Designing a minibinder for a cyanobacterial ferredoxin

The target is a 2Fe-2S ferredoxin from Cyanobacteriota, possibly a single domain of the full protein. The binding site spreads across several strands and their neighboring loops.

Target sequence: MSEPASPSPGMPQRHLVMVCQNRSCLRSGSERVLEQFQQYSCPQRLISASGCMGQCGSGPMVRVFPEGIWYCRVRPQDVKDIVQQHLDQGQPIHRLLHPRFHPPQDAYSFPGHSS

The starting design is a helical minibinder of 65 residues: PSYIAELARRMREKGMSEEIIEIAVRFLEEVAKNGGDAEAIAHFMMDMVEDDPEQLERMVASMPP

Predicted starting complex, target first:
Amino acid sequence: MSEPASPSPGMPQRHLVMVCQNRSCLRSGSERVLEQFQQYSCPQRLISASGCMGQCGSGPMVRVFPEGIWYCRVRPQDVKDIVQQHLDQGQPIHRLLHPRFHPPQDAYSFPGHSS
Amino acid sequence: PSYIAELARRMREKGMSEEIIEIAVRFLEEVAKNGGDAEAIAHFMMDMVEDDPEQLERMVASMPP
């Protein structure tokens, strides 16, 4: 069975990337994370600052939509991987997935089980 | 803010349910309260209303309540 994938041909795929700028995340370097993401901004990819996401101890926090992915402990050097592998190629960065929001479960569409 | 009302109007014109519209509005209100750039997100969503309303519905459905 060939799978032409669910996305319609000719429709651009869009991502919204939210980077936490709460004080705890700023102390962990999220200002530089935001700056790195903003170098990849384009019409299909909006990079936006966010306030507290409720996970200050796991900062810097990044969310990606429409997948609804929560990344934690994101460093500026991780941004290129997120953009190139996840946003461009659809391959989430498993080492950065926040375990509270992406726990090891048998009910998720991800094949991933992080522990 | 006027960008939230405009987004809601466009979503309604495209036939999106009031439930989906309310989720999008609440999300933008929370982003604005927390110091984020809700206007930029709203304009990004308005483009999706025209280009791919099904993707916008999926994106909004993935947002926290």
């Amino acid at each position: 069975m060939s799978e032409p994938a669910s996305p319609s041909p000719g429709m651009p795929q869009r991502h919204l990337v939210m980077v936490c700028q709460n004080r705890s995340c700023l102390r962990s370097g999220s200002e530089r994370v935001l700056e790195q993401f903003q170098q990849y901004s384009c019409p299909q990819r909006l990079i936006s600052a966010s306030g507290c996401m409720g996970q200050c101890g796991s900062g810097p926090m990044v969310r990606v939509f429409p997948e609804g992915i929560w990344y934690c402990r994101v460093r500026p050097q991780d941004v290129k991987d997120i953009v190139q592998q996840h946003l461009d190629q659809g391959q989430p960065i498993h080492r950065l997935l926040h375990p509270r929001f992406h726990p090891p479960q048998d009910a998720y569409s991800f094949p991933g089980h992080s522990s | 803010p006027s960008y939230i009302a405009e987004l809601a109007r466009r979503m309604r014109e495209k036939g999106m349910s009031e439930e989906i519209i309310e989720i999008a509005v609440r999300f933008l209100e929370e982003v604005a309260k927390n110091g984020g750039d809700a206007e930029a997100i709203a304009h990004f969503m308005m483009d999706m209303v025209e280009d791919d309303p099904e993707q916008l519905e999926r994106m909004v459905a993935s947002m926290p309540p």

Every structure and every effect on binding described here comes from computation, not experiment. Each round tests mutations on the working design, meaning the best binder so far. Target residues are always identified as such, and all other residues belong to the binder.

At the start, the binder meets the site mainly through helices 2, 3 and 4. The surface facing them mixes the hydrophobic target residues Leu16, Met18, Leu46 and Phe65 with the charged target residues Arg14 and Arg63.

1. How should V31S/G36L/F44V rank against the starting design? Far below it in predicted binding, so the mutations are dropped. Phe44 in helix 3 originally rests against target Arg14, His15, Gln44 and Leu46, while Val31 in helix 2 grazes target Met18 and the loop residue Gly36 grazes target Ala49. The variant cannot be placed reliably on the target, so its contacts are unknown. Losing the broad aromatic ring is a plausible cause, but this round cannot separate the three mutations.

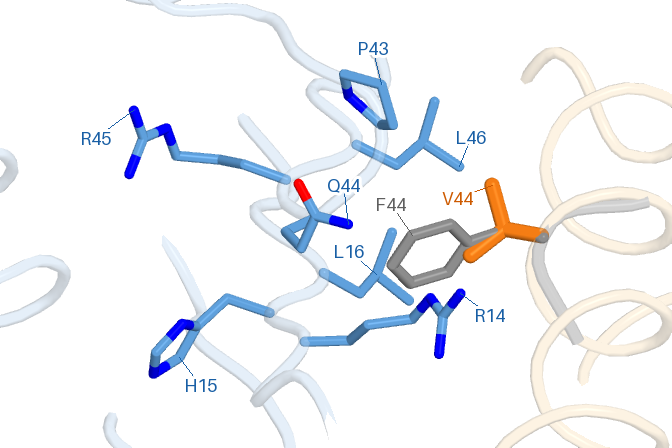
F44V, with the variant laid onto the earlier pose, shows the old side chain in gray, the new one in orange, and target residues including Arg14, His15, Gln44 and Leu46 in blue. The close-ups each come from a single predicted structure, whose polar contacts are dashed; some don't hold up in repeat predictions, and the text doesn't count them.

2. Does S62G leave the target bound more firmly? Yes, the prediction is firmer binding, and S62G enters the working design. Ser62 in helix 4 hydrogen-bonds to the backbone of target Pro66, whereas Gly62 makes a backbone hydrogen bond to target Arg63. Met63 also gains a backbone bond to that arginine, Ile41 reaches target Met18, and Pro65 meets target Trp70. Glycine's small size and flexibility may let the end of the helix settle closer to the strands.

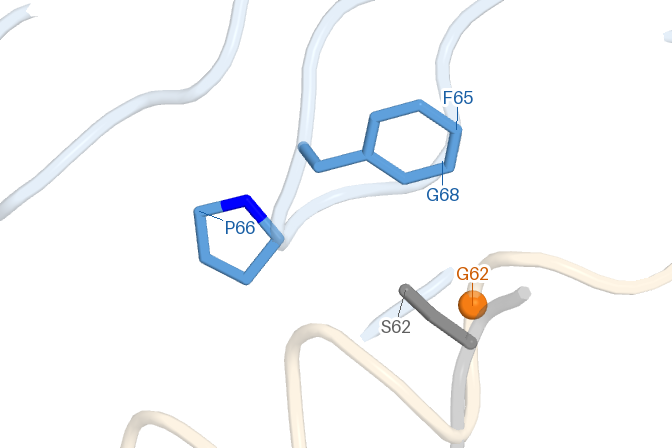
S62G is shown beside target Phe65, Pro66 and Gly68.

3. Would M45L/V49L/Q55D make the binder better? Probably, yes: predicted binding improves, and all three mutations join S62G in the working design. Positions 45 and 49 in helix 3 have no lasting contact with the target before or after. Gln55 in helix 4 lies against target Arg14 and hydrogen-bonds to its backbone, and Asp55 gives this up. Gly62 also loses its bond to target Arg63, and Pro65 its packing with target Trp70. The contacts do not explain the gain, though the leucines might stabilize the binder's own fold.

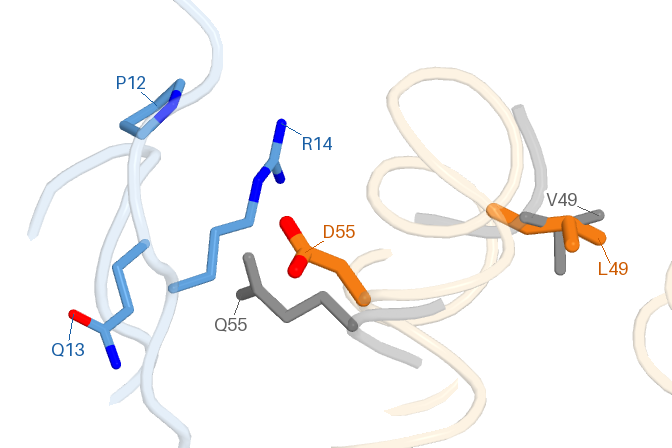
Q55D and V49L are shown with target Pro12, Gln13 and Arg14.

4. If the working design carried F27Y/D37S/M59E, would it hold the target more firmly? No, the modelled hold is far weaker. Phe27 in helix 2 nestles among target Leu16, Met18 and Phe65; Tyr27 keeps only the methionine and hydrogen-bonds to target Ser48. Met59 in helix 4 covers target His15, Leu16, Phe65 and Pro66; Glu59 keeps the phenylalanine and forms a salt bridge with target Arg63. Loop position 37 loses a faint touch on target Ser48, and the whole binder shifts. The new polar bonds seem a poor exchange for hydrophobic packing, although no single mutation can be blamed.

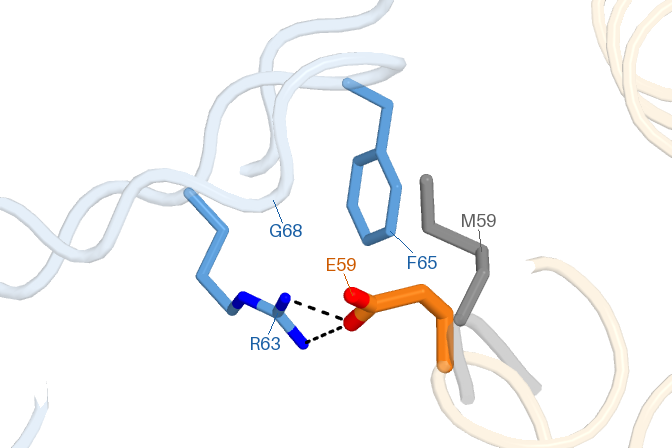
M59E is shown near target Arg63, Phe65 and Gly68, with the old binder laid onto the new pose.

5. Does S2A/G62S/P64S render the binder less effective? Yes, it is predicted to bind less well and is set aside. Position 2 in helix 1 stays off the target, and loop position 64 loses a marginal contact with target Arg63. The restored Ser62 presses on target Pro66, while Met63 loses its backbone bond to target Arg63. The result fits the preference for glycine seen in round 2, though the other mutations may contribute.

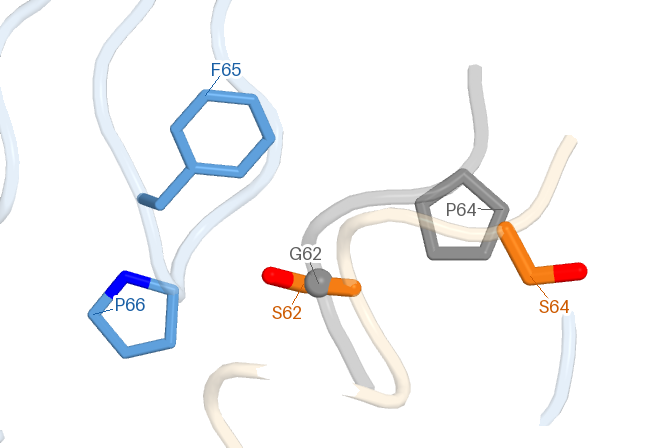
G62S and P64S are shown with target Phe65 and Pro66.

6. Does E30R weaken or strengthen the association? It greatly weakens the computed association. Neither glutamate nor arginine at this helix 2 position keeps in contact with the target. Elsewhere, Asn34 comes away from target Gly51 and Met63 loses its bond to target Arg63, while Pro64 gains contact with target Phe65. The effect appears indirect, perhaps because the charge reversal disturbs helix 2 or is unfavorable near an arginine-bearing site.

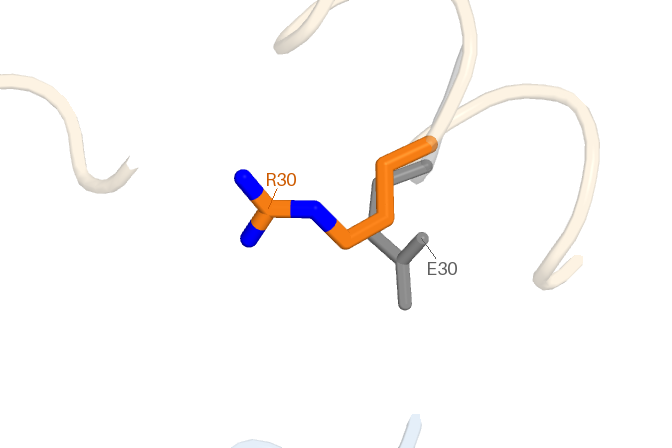
E30R is shown with no target residue close enough to draw.

7. Where should F44S rank against the working design? Far below it, by the prediction. Phe44 now spans target Arg14, His15, Leu16, Gln44, Arg45 and Leu46, whereas serine only brushes the last of these. Ile41 also loses target Leu46, and Met63 its bond to target Arg63. This single mutation shows that position 44 matters, probably because a large, flat ring covers a stretch of surface that a small polar side chain leaves bare.

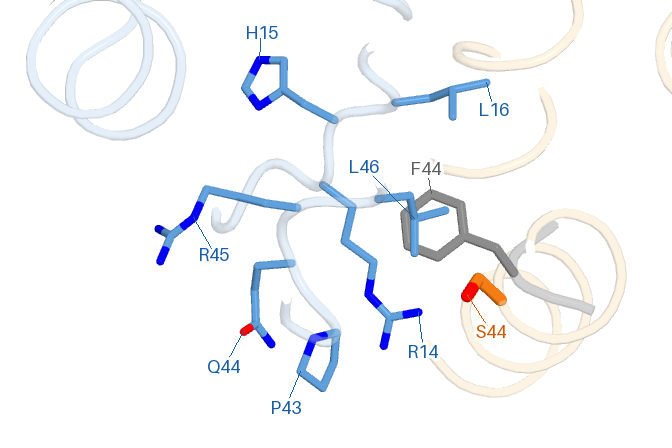
F44S is shown among target residues including Arg14, His15, Leu16, Gln44 and Leu46.

8. What about P64S alone: is the target bound more firmly? No, it is predicted to be bound about as firmly, and Pro64 stays. The light touch on target Arg63 disappears, as does the backbone bond from Met63 to that arginine, so this bond appears dispensable. The decline in round 5 now points more toward G62S, although S2A is not excluded.

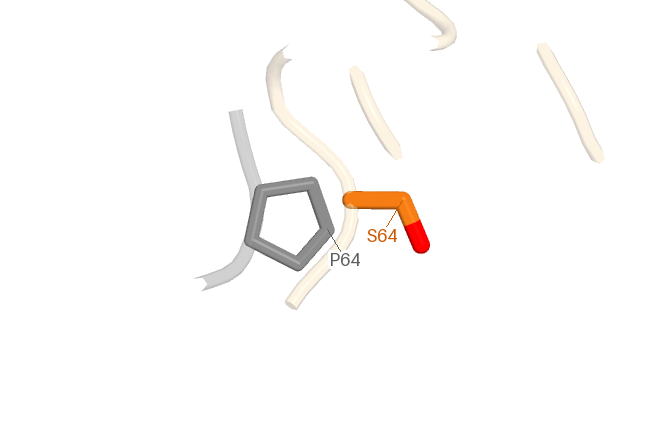
P64S is shown without target residues, since none lies near enough.

9. Would D47E/M48E/D52F improve the binder? Probably not; its predicted binding looks far worse. In helix 3, Asp47 skims target Arg14 and Met48 lies against it. Both new glutamates form salt bridges with that arginine, and Glu47 adds a backbone hydrogen bond, while loop position 52 stays off the target. However, Phe27 loses target Phe65, Phe44 loses target Gln44, and Met59 loses target His15. Charge pairing, often weakened by surrounding water, apparently fails to repay this lost packing.

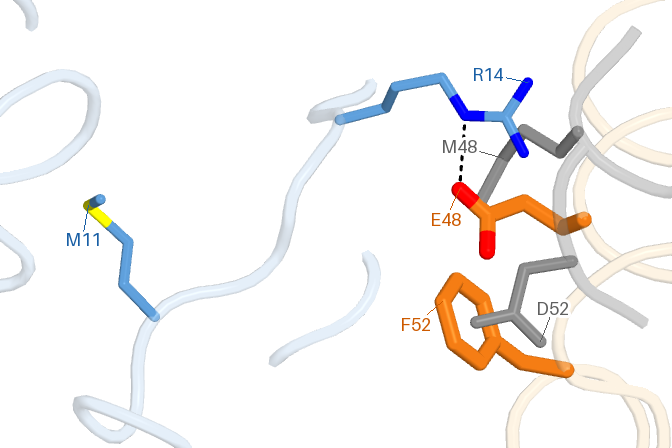
M48E and D52F are shown with target Met11 and Arg14.

10. Given F27R/I41M/D51V, would the binder grip the target more tightly? No, the expected grip is much looser. Arg27 leaves the hydrophobic patch that phenylalanine occupies. In helix 3, Ile41 touches target Leu16, Met18, Leu46 and Ser48, but Met41 retains only the first, and Val51 cannot make the salt bridge that Asp51 forms with target Arg14. The binder slides into a different pose. A charge is a poor match for a nonpolar patch, but any of these mutations could contribute.

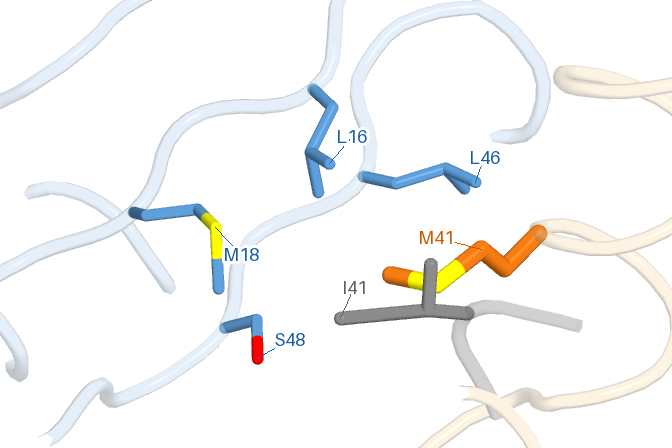
I41M is shown against target Leu16, Met18, Leu46 and Ser48.

11. Does P65Y make the binder less effective? No, it is computed to be about equally effective, and the working design keeps proline. The terminal Pro65 only skims target Arg63 and Trp70, while tyrosine settles against the tryptophan. Met63 again loses its backbone bond to target Arg63. An aromatic contact at the chain's end may be too mobile to add much.

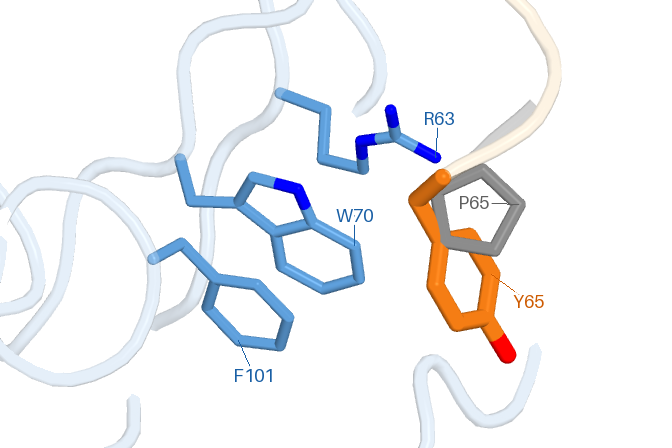
P65Y is shown near target Arg63, Trp70 and Phe101.

12. Is the association weakened or strengthened by A40I/M48E/M59L? It is predicted to be greatly weakened. Beforehand, Ala40 in helix 3 grazes target Leu46, Met48 rests on target Arg14, and Met59 spreads over target His15, Leu16, Phe65 and Pro66. No dependable pose emerges for the variant. Crowding at position 40, a new charge at 48 and a poorly fitting branched side chain at 59 are all possible causes.

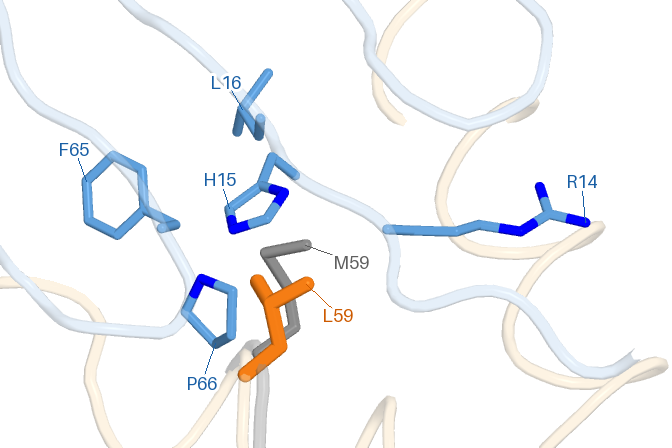
M59L is shown with target Arg14, His15, Leu16, Phe65 and Pro66, with the variant laid onto the earlier pose.

13. How does D37I rank against the working design? Below it in modelled binding. Asp37 hardly reaches target Ser48, whereas isoleucine sits against target Leu46 and Ser48 and makes a backbone hydrogen bond to the latter. Gly62 regains its bond to target Arg63 and Pro65 its packing with target Trp70, but Ile41 loses target Ser48. These mostly added contacts do not explain the decline, unless the new isoleucine disturbs the seating of Ile41.

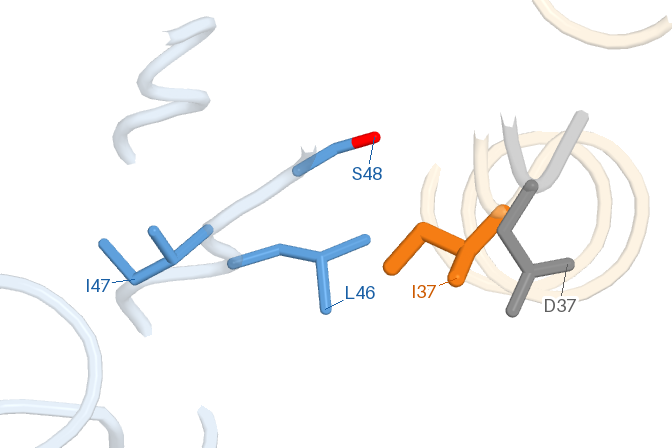
D37I is shown beside target Leu46, Ile47 and Ser48.

14. Might F27I/D51I/R58Y leave the target more firmly bound? No, far less firmly, according to the prediction. Ile27 loses target Leu16, Met18 and Phe65, Ile51 loses the salt bridge with target Arg14, and Tyr58 in helix 4 lacks the arginine's slight touch on target Pro66. The pose shifts, and Ile41 parts from target Met18. Hydrophobicity alone may be insufficient at position 27, though the accompanying mutations cloud that inference.

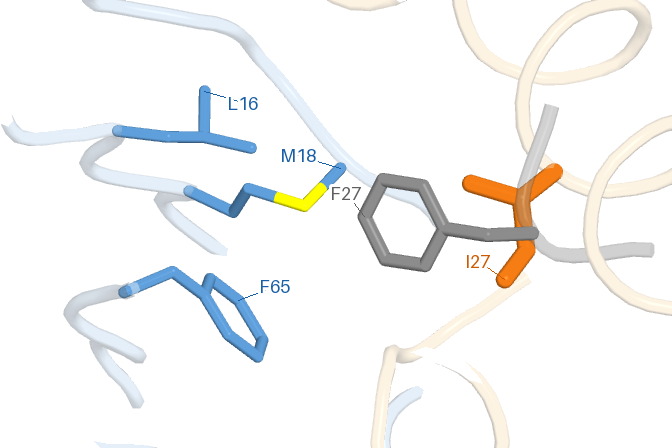
F27I is shown with target Leu16, Met18 and Phe65.

15. Would F27L make a better binder? Probably not; computed binding is far worse. Leucine keeps no steady hold on target Leu16, Met18 or Phe65, all of which Phe27 touches. Here position 27 is tested by itself, and the likely lesson is that this patch needs the reach and flat face of a phenyl ring. That also fits the isoleucine and arginine variants, while tyrosine's hydroxyl may draw its ring out of place.

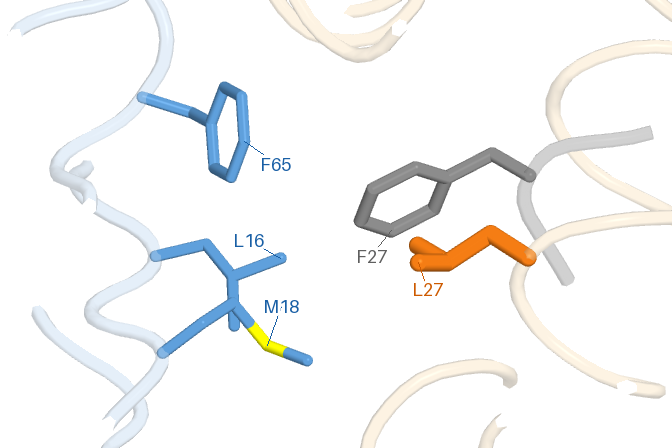
F27L is shown facing target Leu16, Met18 and Phe65.

16. If the binder had R58W, would it hold on more firmly? No, the predicted hold is about the same, so Arg58 remains. Arginine just reaches target Pro66, whereas tryptophan lies against it and against target Pro9, Gly10, Met11 and Pro12. That stretch near the target's N-terminus may be flexible, which could explain why covering it brings no clear benefit.

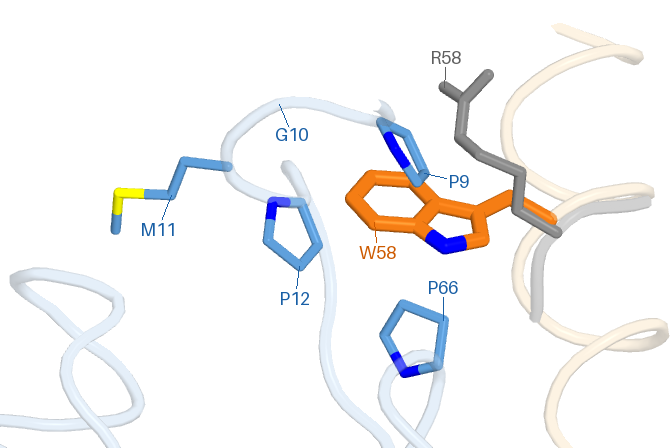
R58W is shown with target Pro9, Gly10, Met11, Pro12 and Pro66.

17. Does M63V leave the binder less effective? Yes, it is predicted to be far less effective. Met63 in helix 4 leans on target Phe65 and makes a backbone bond to target Arg63; valine only grazes the phenylalanine. Phe44, Met48 and Met59 also lose contact with target Gln44, Arg14 and His15, respectively. Since rounds 8 and 11 tolerate losing the backbone bond, the likelier causes are valine's shorter reach and its poorer fit in a helix.

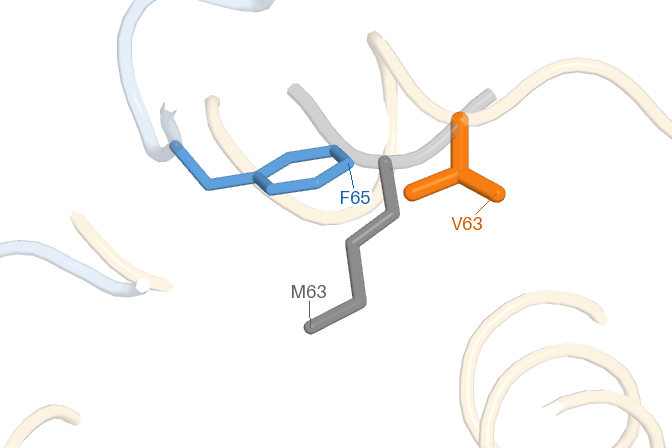
M63V is shown next to target Phe65.

18. Does D47W weaken or strengthen the association? Neither: the computed association is about the same, and the mutation is not kept. Where Asp47 only skims target Arg14, tryptophan rests on target Arg14 and Pro43. Asp51 gains packing with that arginine and Asp55 a salt bridge, but Phe44 loses its contact there. The interactions around the arginine seem to be rearranged without net gain.

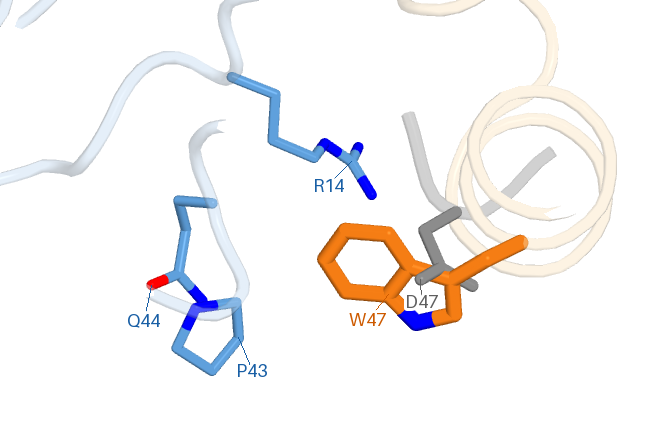
D47W is shown with target Arg14, Pro43 and Gln44.

The best design overall is the working design from round 3, carrying M45L/V49L/Q55D/S62G. Its predicted binding is far better than that of the starting design, and its interface is modelled with confidence.

Final sequence: PSYIAELARRMREKGMSEEIIEIAVRFLEEVAKNGGDAEAIAHFLMDMLEDDPEDLERMVAGMPP

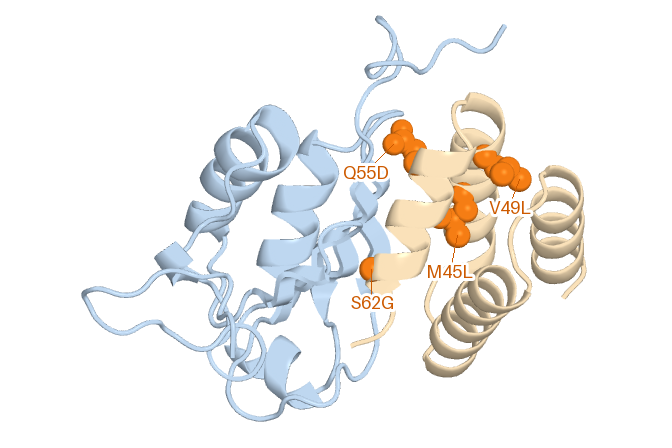
The final complex has the target in pale blue, the binder in pale orange, and the side chains that differ from the start as orange spheres.

For this target, the predictions favor well-fitted hydrophobic side chains across the strands. The clearest requirements are phenylalanine at position 27, over target Leu16, Met18 and Phe65; phenylalanine at 44, spanning target Arg14 to Leu16 and Gln44 to Leu46; and a long nonpolar side chain such as methionine at 63, against target Phe65. Ile41 and Met59 fill out this surface, while Met48 and Asp51 engage target Arg14 through packing and a salt bridge, although these four are changed only in combinations. The predictions also favor glycine over serine at 62, and Leu45, Leu49 and Asp55 as a group.

They disfavor shrinking the side chains at 27, 44 or 63, exchanging hydrophobic packing for polar bonds, and placing arginine at 30 or isoleucine at 37. Large aromatic residues at the edge positions 47, 58 and 65 add contacts without improving predicted binding, so preserving the fit of the central hydrophobic residues appears to matter more than enlarging the interface.